# Antibody Fv variants against a DUF1508 domain-containing protein

Target, a DUF1508 domain-containing protein from Gammaproteobacteria: MKVIDSKNWAWYLFEHEGSLYLDANCNMSAFGYTYMIKLNEVEQQQYKSGGRDYLNKLAHDIHYSVPIAKGTTSIYKDRGVSKDLSALATEAVKTWREGTNFS

Starting Fv, numbered sequentially along each chain: VH: EVQLVQSGAEVKKPGASVKVSCKASGYTFTFHNIHWVRQAPGQGLEWIGGIVPAVSIGYYRRKFQGRVTMTADTSTSTVYMELSSLRSEDTAVYYCARDVGDDYITPGAFAYWGQGTLVTVSS VL: DVQVTQSPSSLSASVGDRVTITCRSSQSLTDAPYDIEVSWYLHKPGKAPQLLIYDNSNRASGVPDRFSGSGSGTDFTLTISSLQPEDFATYYCLQLGYSGLTFGQGTKVEIK

Modelled complex:
Amino acid sequence: MKVIDSKNWAWYLFEHEGSLYLDANCNMSAFGYTYMIKLNEVEQQQYKSGGRDYLNKLAHDIHYSVPIAKGTTSIYKDRGVSKDLSALATEAVKTWREGTNFS
Amino acid sequence: EVQLVQSGAEVKKPGASVKVSCKASGYTFTFHNIHWVRQAPGQGLEWIGGIVPAVSIGYYRRKFQGRVTMTADTSTSTVYMELSSLRSEDTAVYYCARDVGDDYITPGAFAYWGQGTLVTVSS
Amino acid sequence: DVQVTQSPSSLSASVGDRVTITCRSSQSLTDAPYDIEVSWYLHKPGKAPQLLIYDNSNRASGVPDRFSGSGSGTDFTLTISSLQPEDFATYYCLQLGYSGLTFGQGTKVEIK
Repeated sequence: MKVIDSKNWAWYLFEHEGSLYLDANCNMSAFGYTYMIKLNEVEQQQYKSGGRDYLNKLAHDIHYSVPIAKGTTSIYKDRGVSKDLSALATEAVKTWREGTNFS
Repeated sequence: EVQLVQSGAEVKKPGASVKVSCKASGYTFTFHNIHWVRQAPGQGLEWIGGIVPAVSIGYYRRKFQGRVTMTADTSTSTVYMELSSLRSEDTAVYYCARDVGDDYITPGAFAYWGQGTLVTVSS
Repeated sequence: DVQVTQSPSSLSASVGDRVTITCRSSQSLTDAPYDIEVSWYLHKPGKAPQLLIYDNSNRASGVPDRFSGSGSGTDFTLTISSLQPEDFATYYCLQLGYSGLTFGQGTKVEIK
């Protein structure tokens, strides 16, 4: 899993086995969570045309729908990735930030 | 135009509770978090917590955990902050604030502020 | 607890002076997935705080270009290049970090 792009306190974009994943920061304060989804075909096309502006909007929509809330109406509620993929993302971020710190 | 209008000043006794309202207008209420900040006399600004209005879920600084509850009513575009077990050191001006929100995603910068609500706790 | 320390706590200055205020975080950066960000506020008695700078260096709408912000890591700076009469106020930094949002203790800028 490899970091492709990021926006501070908003999201990380990853590539993994030919697919794109967006990890949205759903943290507005000391408490919160991150929520990662695999981009479907429509979202990938919208990213190709809208770039970072599209990712800002997608991360916002994930965050403010609160997909982990009990009784949530979020359209993202069943799109959260596995714990194994989340662990790979955590390690990818650590590696990427260590490389940035040495450059 | 974004406006945040707060309820009026309150005088409370120690041990009581206070509930301050913040009515939002000029934007889509559920698209931005509302935060609460206070300033006690002679003191600096202190962040209390924030709320996600769409689901009425609050986030609180640890110091206030257990004494503060934030709620939202989307039908009236109003956020409430309730502080319980009041002490004299809770005497302060309480502000609600909304983020800068230009790109819909980043908390932590407050461009829009309510007028403030003085809460006085005296025996 | 994260501490956010402003320096100086107060200063006296004249109109036209260059003023520099620093904001330092005690937040650990070890294994942090995000960088600390600060915003800067001007506060006068009886008024709500006014946003000057967000995301370390971006001026808020309507803020004069004599205000600038800089910094990274745990150390951040607000600079007023030529102090004006309306700039005598208390200044606060607000830090977004792992412990959430934390204000500095404030810096009072007084007329000399």

All structures and outcomes here are computed predictions, judged at the interface rather than measured.

## The VL loops and CDR-H3

Problem: Does the VL Y34F candidate bind more tightly than the starting template?

Solution: No, it is predicted to bind less tightly. In CDR-L1, Y34 rests against target N8, W9, Y12 and N25. Phenylalanine lacks only the hydroxyl, suggesting that this polar group matters, but the candidate cannot be placed reliably enough to show how.

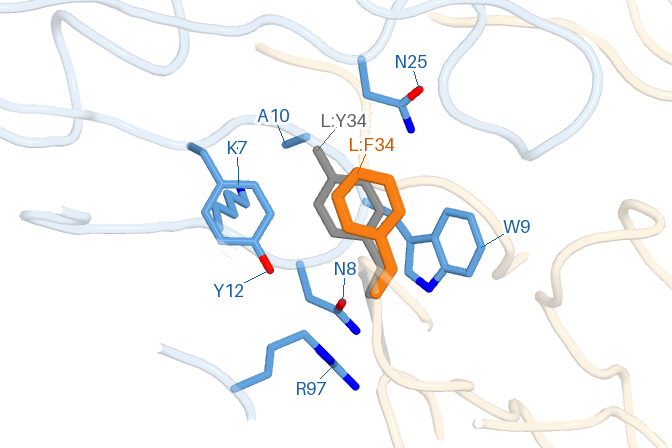
VL Y34F near target W9, Y12 and N25, with the old side chain gray, the new orange and target residues blue. The close-ups each come from a single predicted structure, whose polar contacts are dashed; the discussion ignores those that don't recur across predictions.

Problem: Could VL G97T with VL Y98D cost the binder some grip?

Solution: Yes, the predicted grip loosens greatly. Both original CDR-L3 residues graze target W9, and VL Y98 also brushes target A30. The new arrangement is uncertain, and these light contacts do not explain so large a loss.

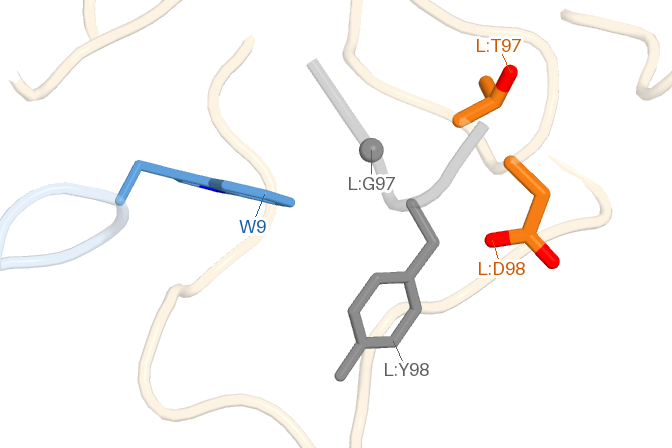
VL G97T and Y98D overlaid on the template's pose beside target W9.

Problem: Does VH Y104H leave the target bound more firmly?

Solution: No, less firmly in the prediction. This CDR-H3 tyrosine lies against target H60. Histidine's smaller, more polar ring may offer a poorer packing surface, although no dependable pose shows this.

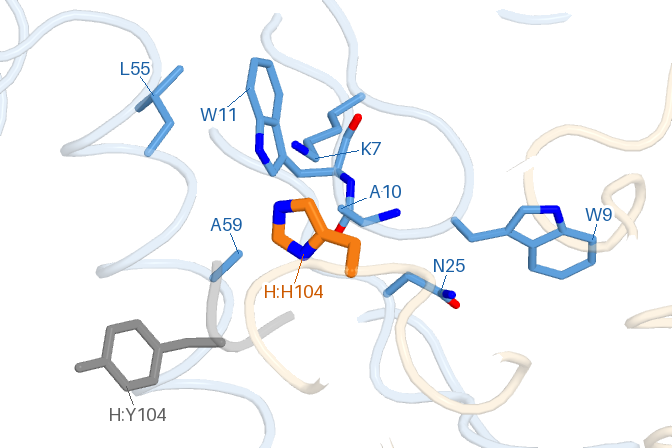
VH Y104H overlaid on the template's pose, with target K7, W9, A10 and W11.

Problem: How does VL Y34I affect the favourability of binding?

Solution: Computed favourability drops sharply. Isoleucine's contacts are unresolved, but its branched side chain probably cannot replace a flat ring against target W9 and Y12. That fits the smaller penalty for phenylalanine. The template keeps tyrosine.

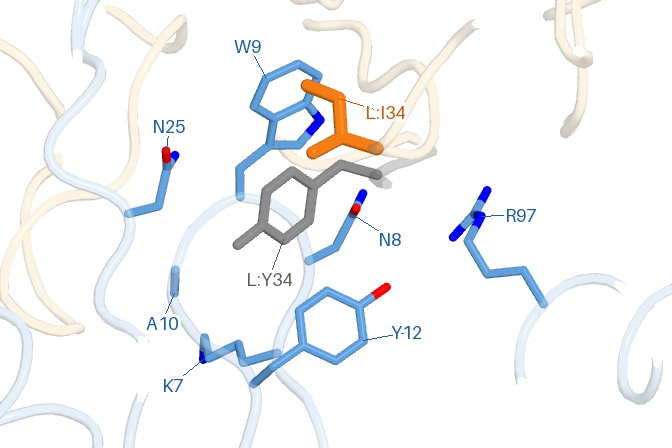
VL Y34I overlaid on the template's pose near target N8, W9 and Y12.

Problem: How would VL P33W change engagement with the target?

Solution: It strengthens predicted engagement, and this candidate becomes the template. The CDR-L1 proline makes backbone hydrogen bonds to target Y12 and R97. Tryptophan keeps them and adds packing against the target's strand residues Y12 and F14 and helix residues A89, T90 and V93. Covering this largely nonpolar patch probably accounts for the gain.

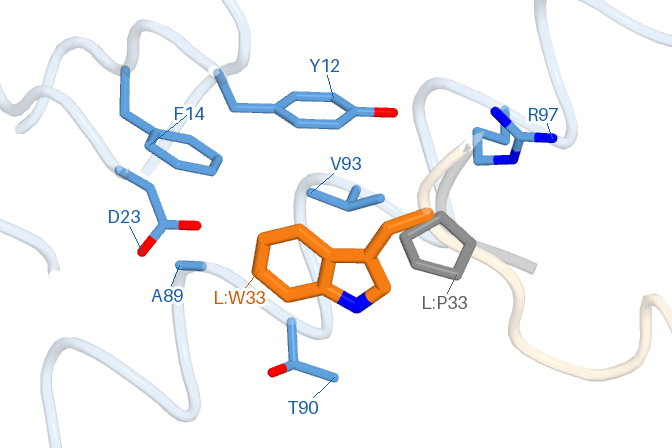
VL P33W with target Y12, F14, A89, T90 and V93.

## CDR-H1, CDR-L1 and the CDR3 loops

Problem: What is the binding outcome of VH F31S with VL W33L?

Solution: A predicted reduction. VH F31 only skims target H60, while serine makes a backbone hydrogen bond to target Y64. The VL leucine retains target T90 and V93 and reaches K94, but loses the R97 bond and packing with Y12, F14 and A89. VH I105 also leaves target N56. Reduced coverage plausibly hurts, though the substitutions' effects cannot be separated.

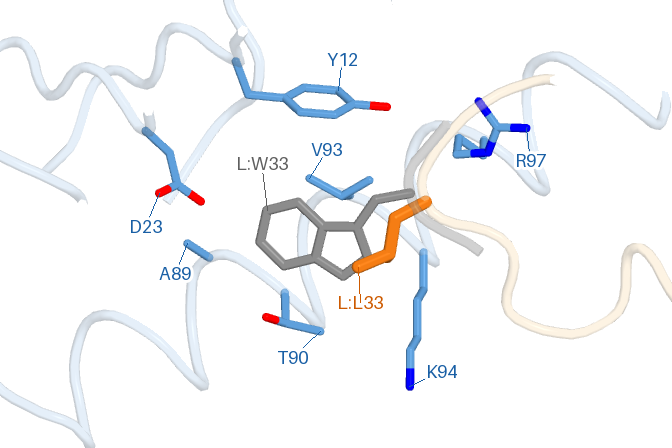
VL W33L with target Y12, T90, V93 and K94.

Problem: Does the candidate with VH D103A and VL D31S bind more tightly than the template?

Solution: No, it is expected to bind less tightly. VH D103 forms a salt bridge with target K7, and VL D31 lightly touches target K94. Removing negative charges near these lysines may cost attraction, but the replacements have no reliable placement.

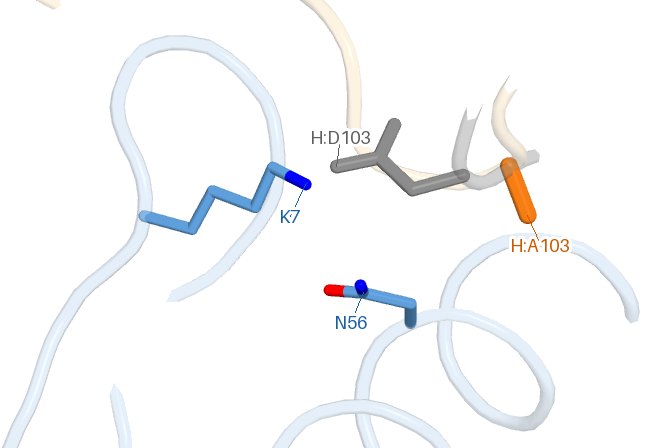
VH D103A overlaid on the template's pose near target K7 and N56.

Problem: Could VH N33D with VL Y98E loosen the binder's grip?

Solution: No, the modelled grip tightens, and both substitutions enter the template. In CDR-H1, aspartate preserves asparagine's hydrogen bond and packing with target Y64 and adds a backbone hydrogen bond to it. The VL glutamate only grazes target W9 and A30, where tyrosine packed against W9, and VH I105 loses target N56. Better polar pairing may outweigh these losses, but neither substitution is tested alone.

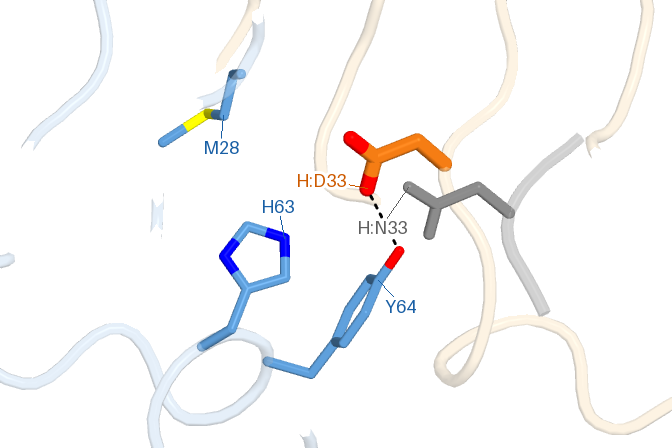
VH N33D with target M28, H63 and Y64.

Problem: Do VH F31A and VL W33Y leave the target held more firmly?

Solution: No, the predicted hold is weaker. The VH alanine keeps the backbone hydrogen bond to target H60 but loses the ring's packing. The VL tyrosine retains target Y12 and V93 and hydrogen-bonds to D23, while giving up A89, T90 and the R97 bond. The new polar contact apparently cannot offset the combined losses.

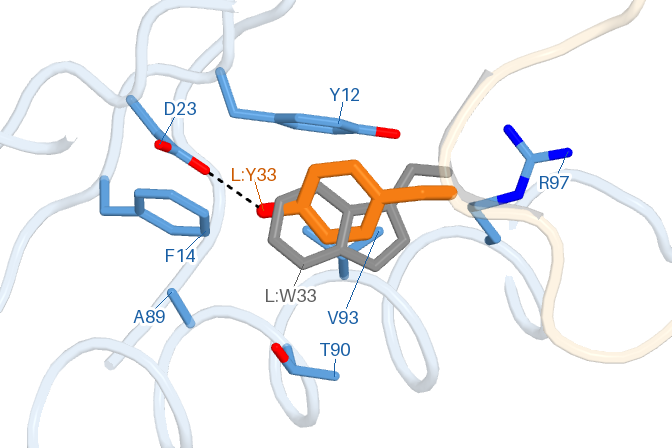
VL W33Y with target Y12, D23 and V93.

Problem: How is binding favourability affected by VH D103Q with VL D31W?

Solution: It falls steeply in the prediction. In this template, VH D103 has no consistent partner and VL D31 merely brushes target K94. Lost charge or added bulk could matter, but without a trustworthy pose the contacts leave the drop unexplained.

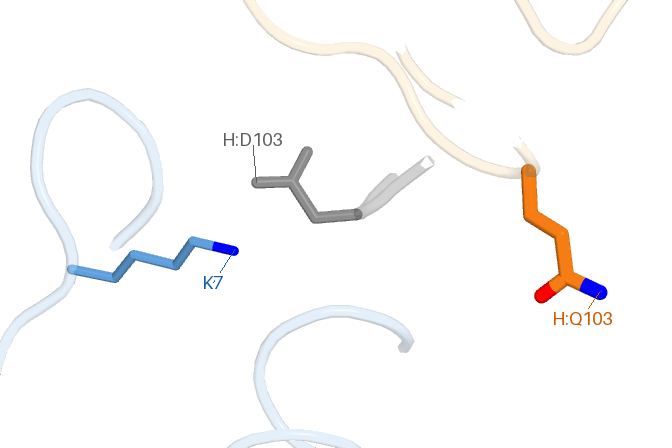
VH D103Q overlaid on the template's pose beside target K7.

Problem: What does VL W33F do to engagement?

Solution: It weakens predicted engagement. Phenylalanine still meets target Y12 and V93 but loses A89, T90 and the backbone bond to R97. VH Y104 also slips off target K57. This lone substitution suggests that an aromatic ring is not enough, and that tryptophan's reach matters.

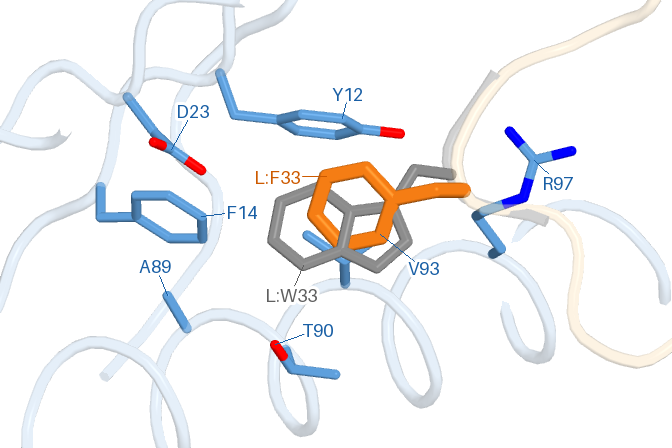
VL W33F with target Y12, A89, T90 and V93.

Problem: What happens to binding with VH F31Y and VL G97P?

Solution: Predicted binding declines. The VH tyrosine preserves the packing and backbone bond with target H60, and the VL proline grazes target W9 as glycine does. These unchanged contacts offer no explanation.

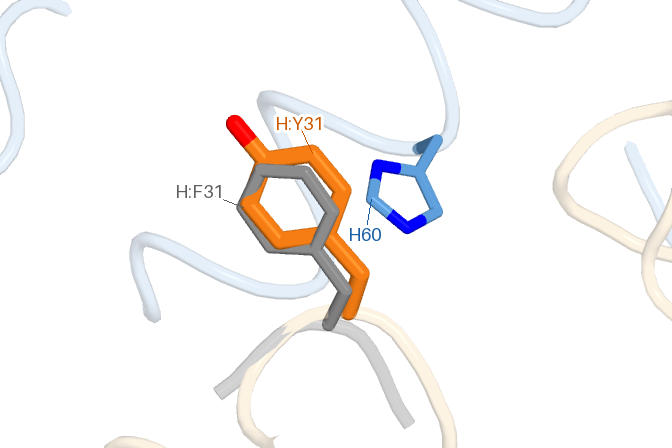
VH F31Y beside target H60.

## CDR-H2 and CDR-L3

Problem: Does the VH V55Y candidate bind more tightly than the template?

Solution: No, its computed binding is weaker. Valine sits against target loop residue V66. Tyrosine keeps that contact, reaches target A69 and T72, and hydrogen-bonds to T73, including its backbone. The extra contacts do not explain the result, though taking polar groups out of water may cost more than it returns.

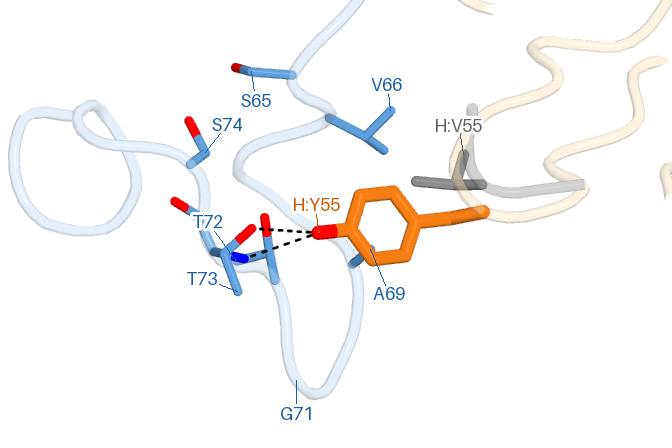
VH V55Y with target V66, A69, T72 and T73.

Problem: Could VH V52L with VL L96K cost some grip?

Solution: No, the predicted grip tightens, and the template takes both. VH V52 contacts target M28 and Y64, whereas the longer leucine contacts H63 and Y64. The VL lysine packs against target W9 as its predecessor does, perhaps also offering its positive charge to the aromatic ring. VH I105 regains target N56. Either substitution, or both, could be responsible.

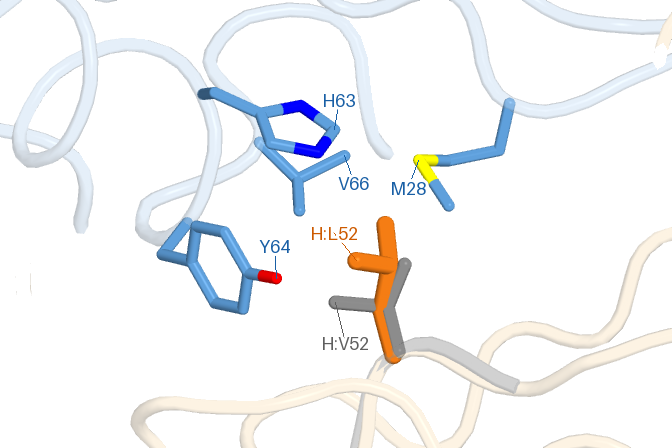
VH V52L with target M28, H63 and Y64.

## Around target H60, Y12 and W9

Problem: Is the target bound more firmly after VH T30S and VH Y104A?

Solution: No, less firmly as modelled. VH position 30 skims target Y64 either way. VH Y104 spans target helix residues N56, K57 and H60, and alanine trades this packing for a backbone bond to target Y64. VH I105 shifts from target K7 to A10, VH F31 loses its bond to target H60, and VH L52 leaves target H63. Removing the ring may unsettle its neighbours, though serine could contribute.

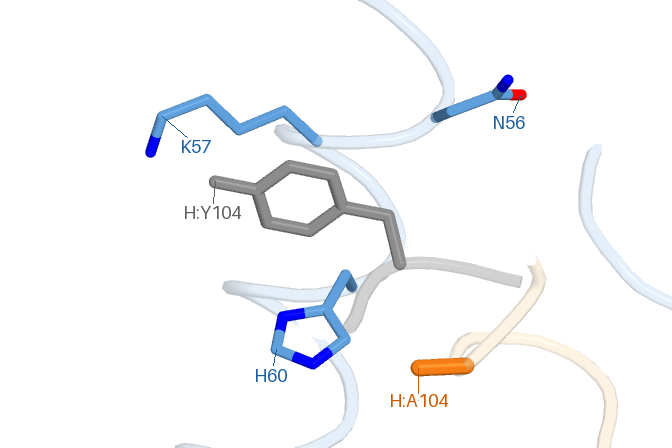
VH Y104A with target N56, K57 and H60.

Problem: How do VL W33G and VL K96L affect binding favourability?

Solution: Predicted favourability goes far down. Leucine, like lysine, lies against target W9. Glycine keeps only the backbone bond to target Y12, shedding all of tryptophan's packing and the R97 bond. VL T30 picks up target W9, but VL A32 loses its bond to target R97, and VH I105 loses target K7 and N56. An uncovered patch and a floppier loop are plausible causes, although neither substitution is isolated.

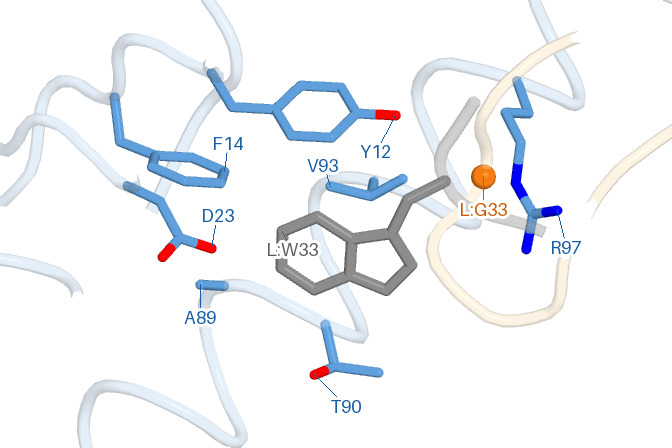
VL W33G with target Y12, F14, V93 and R97.

## What this target wants from a binder

The best design carries VH N33D and V52L with VL P33W, L96K and Y98E. It is predicted to bind far better than the start, with moderate confidence in the modelled interface.

Its sequence: VH: EVQLVQSGAEVKKPGASVKVSCKASGYTFTFHDIHWVRQAPGQGLEWIGGILPAVSIGYYRRKFQGRVTMTADTSTSTVYMELSSLRSEDTAVYYCARDVGDDYITPGAFAYWGQGTLVTVSS VL: DVQVTQSPSSLSASVGDRVTITCRSSQSLTDAWYDIEVSWYLHKPGKAPQLLIYDNSNRASGVPDRFSGSGSGTDFTLTISSLQPEDFATYYCLQKGESGLTFGQGTKVEIK

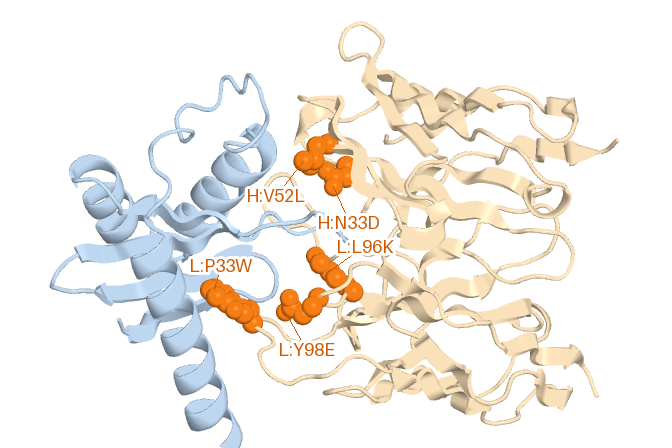
The whole final complex, with the target pale blue, the binder pale orange and side chains differing from the start as orange spheres.

The predictions most clearly favour tryptophan at VL 33, spanning target Y12, F14 and the helix around V93, and tyrosine at VL 34 beside target W9. Nearby, VL D31 and D35 form salt bridges with target K94 and R97 respectively, and VL E37 hydrogen-bonds to target N8.

In VH, they favour Y104 along the target helix bearing H60, and compact V55 against target V66. Paired substitutions give less direct support for VH F31 and D103 at target H60, hydrogen-bonding VH D33 and nonpolar VH L52 at target Y64, and long, charged VL K96 and E98 against target W9.

The predictions argue against shrinking the aromatics at VL 33, VL 34 and VH 104, or placing tyrosine at VH 55. Candidates that replace VL G97, or both VH D103 and VL D31, also fare worse, though only in combinations. Added contacts alone do not guarantee better predicted binding.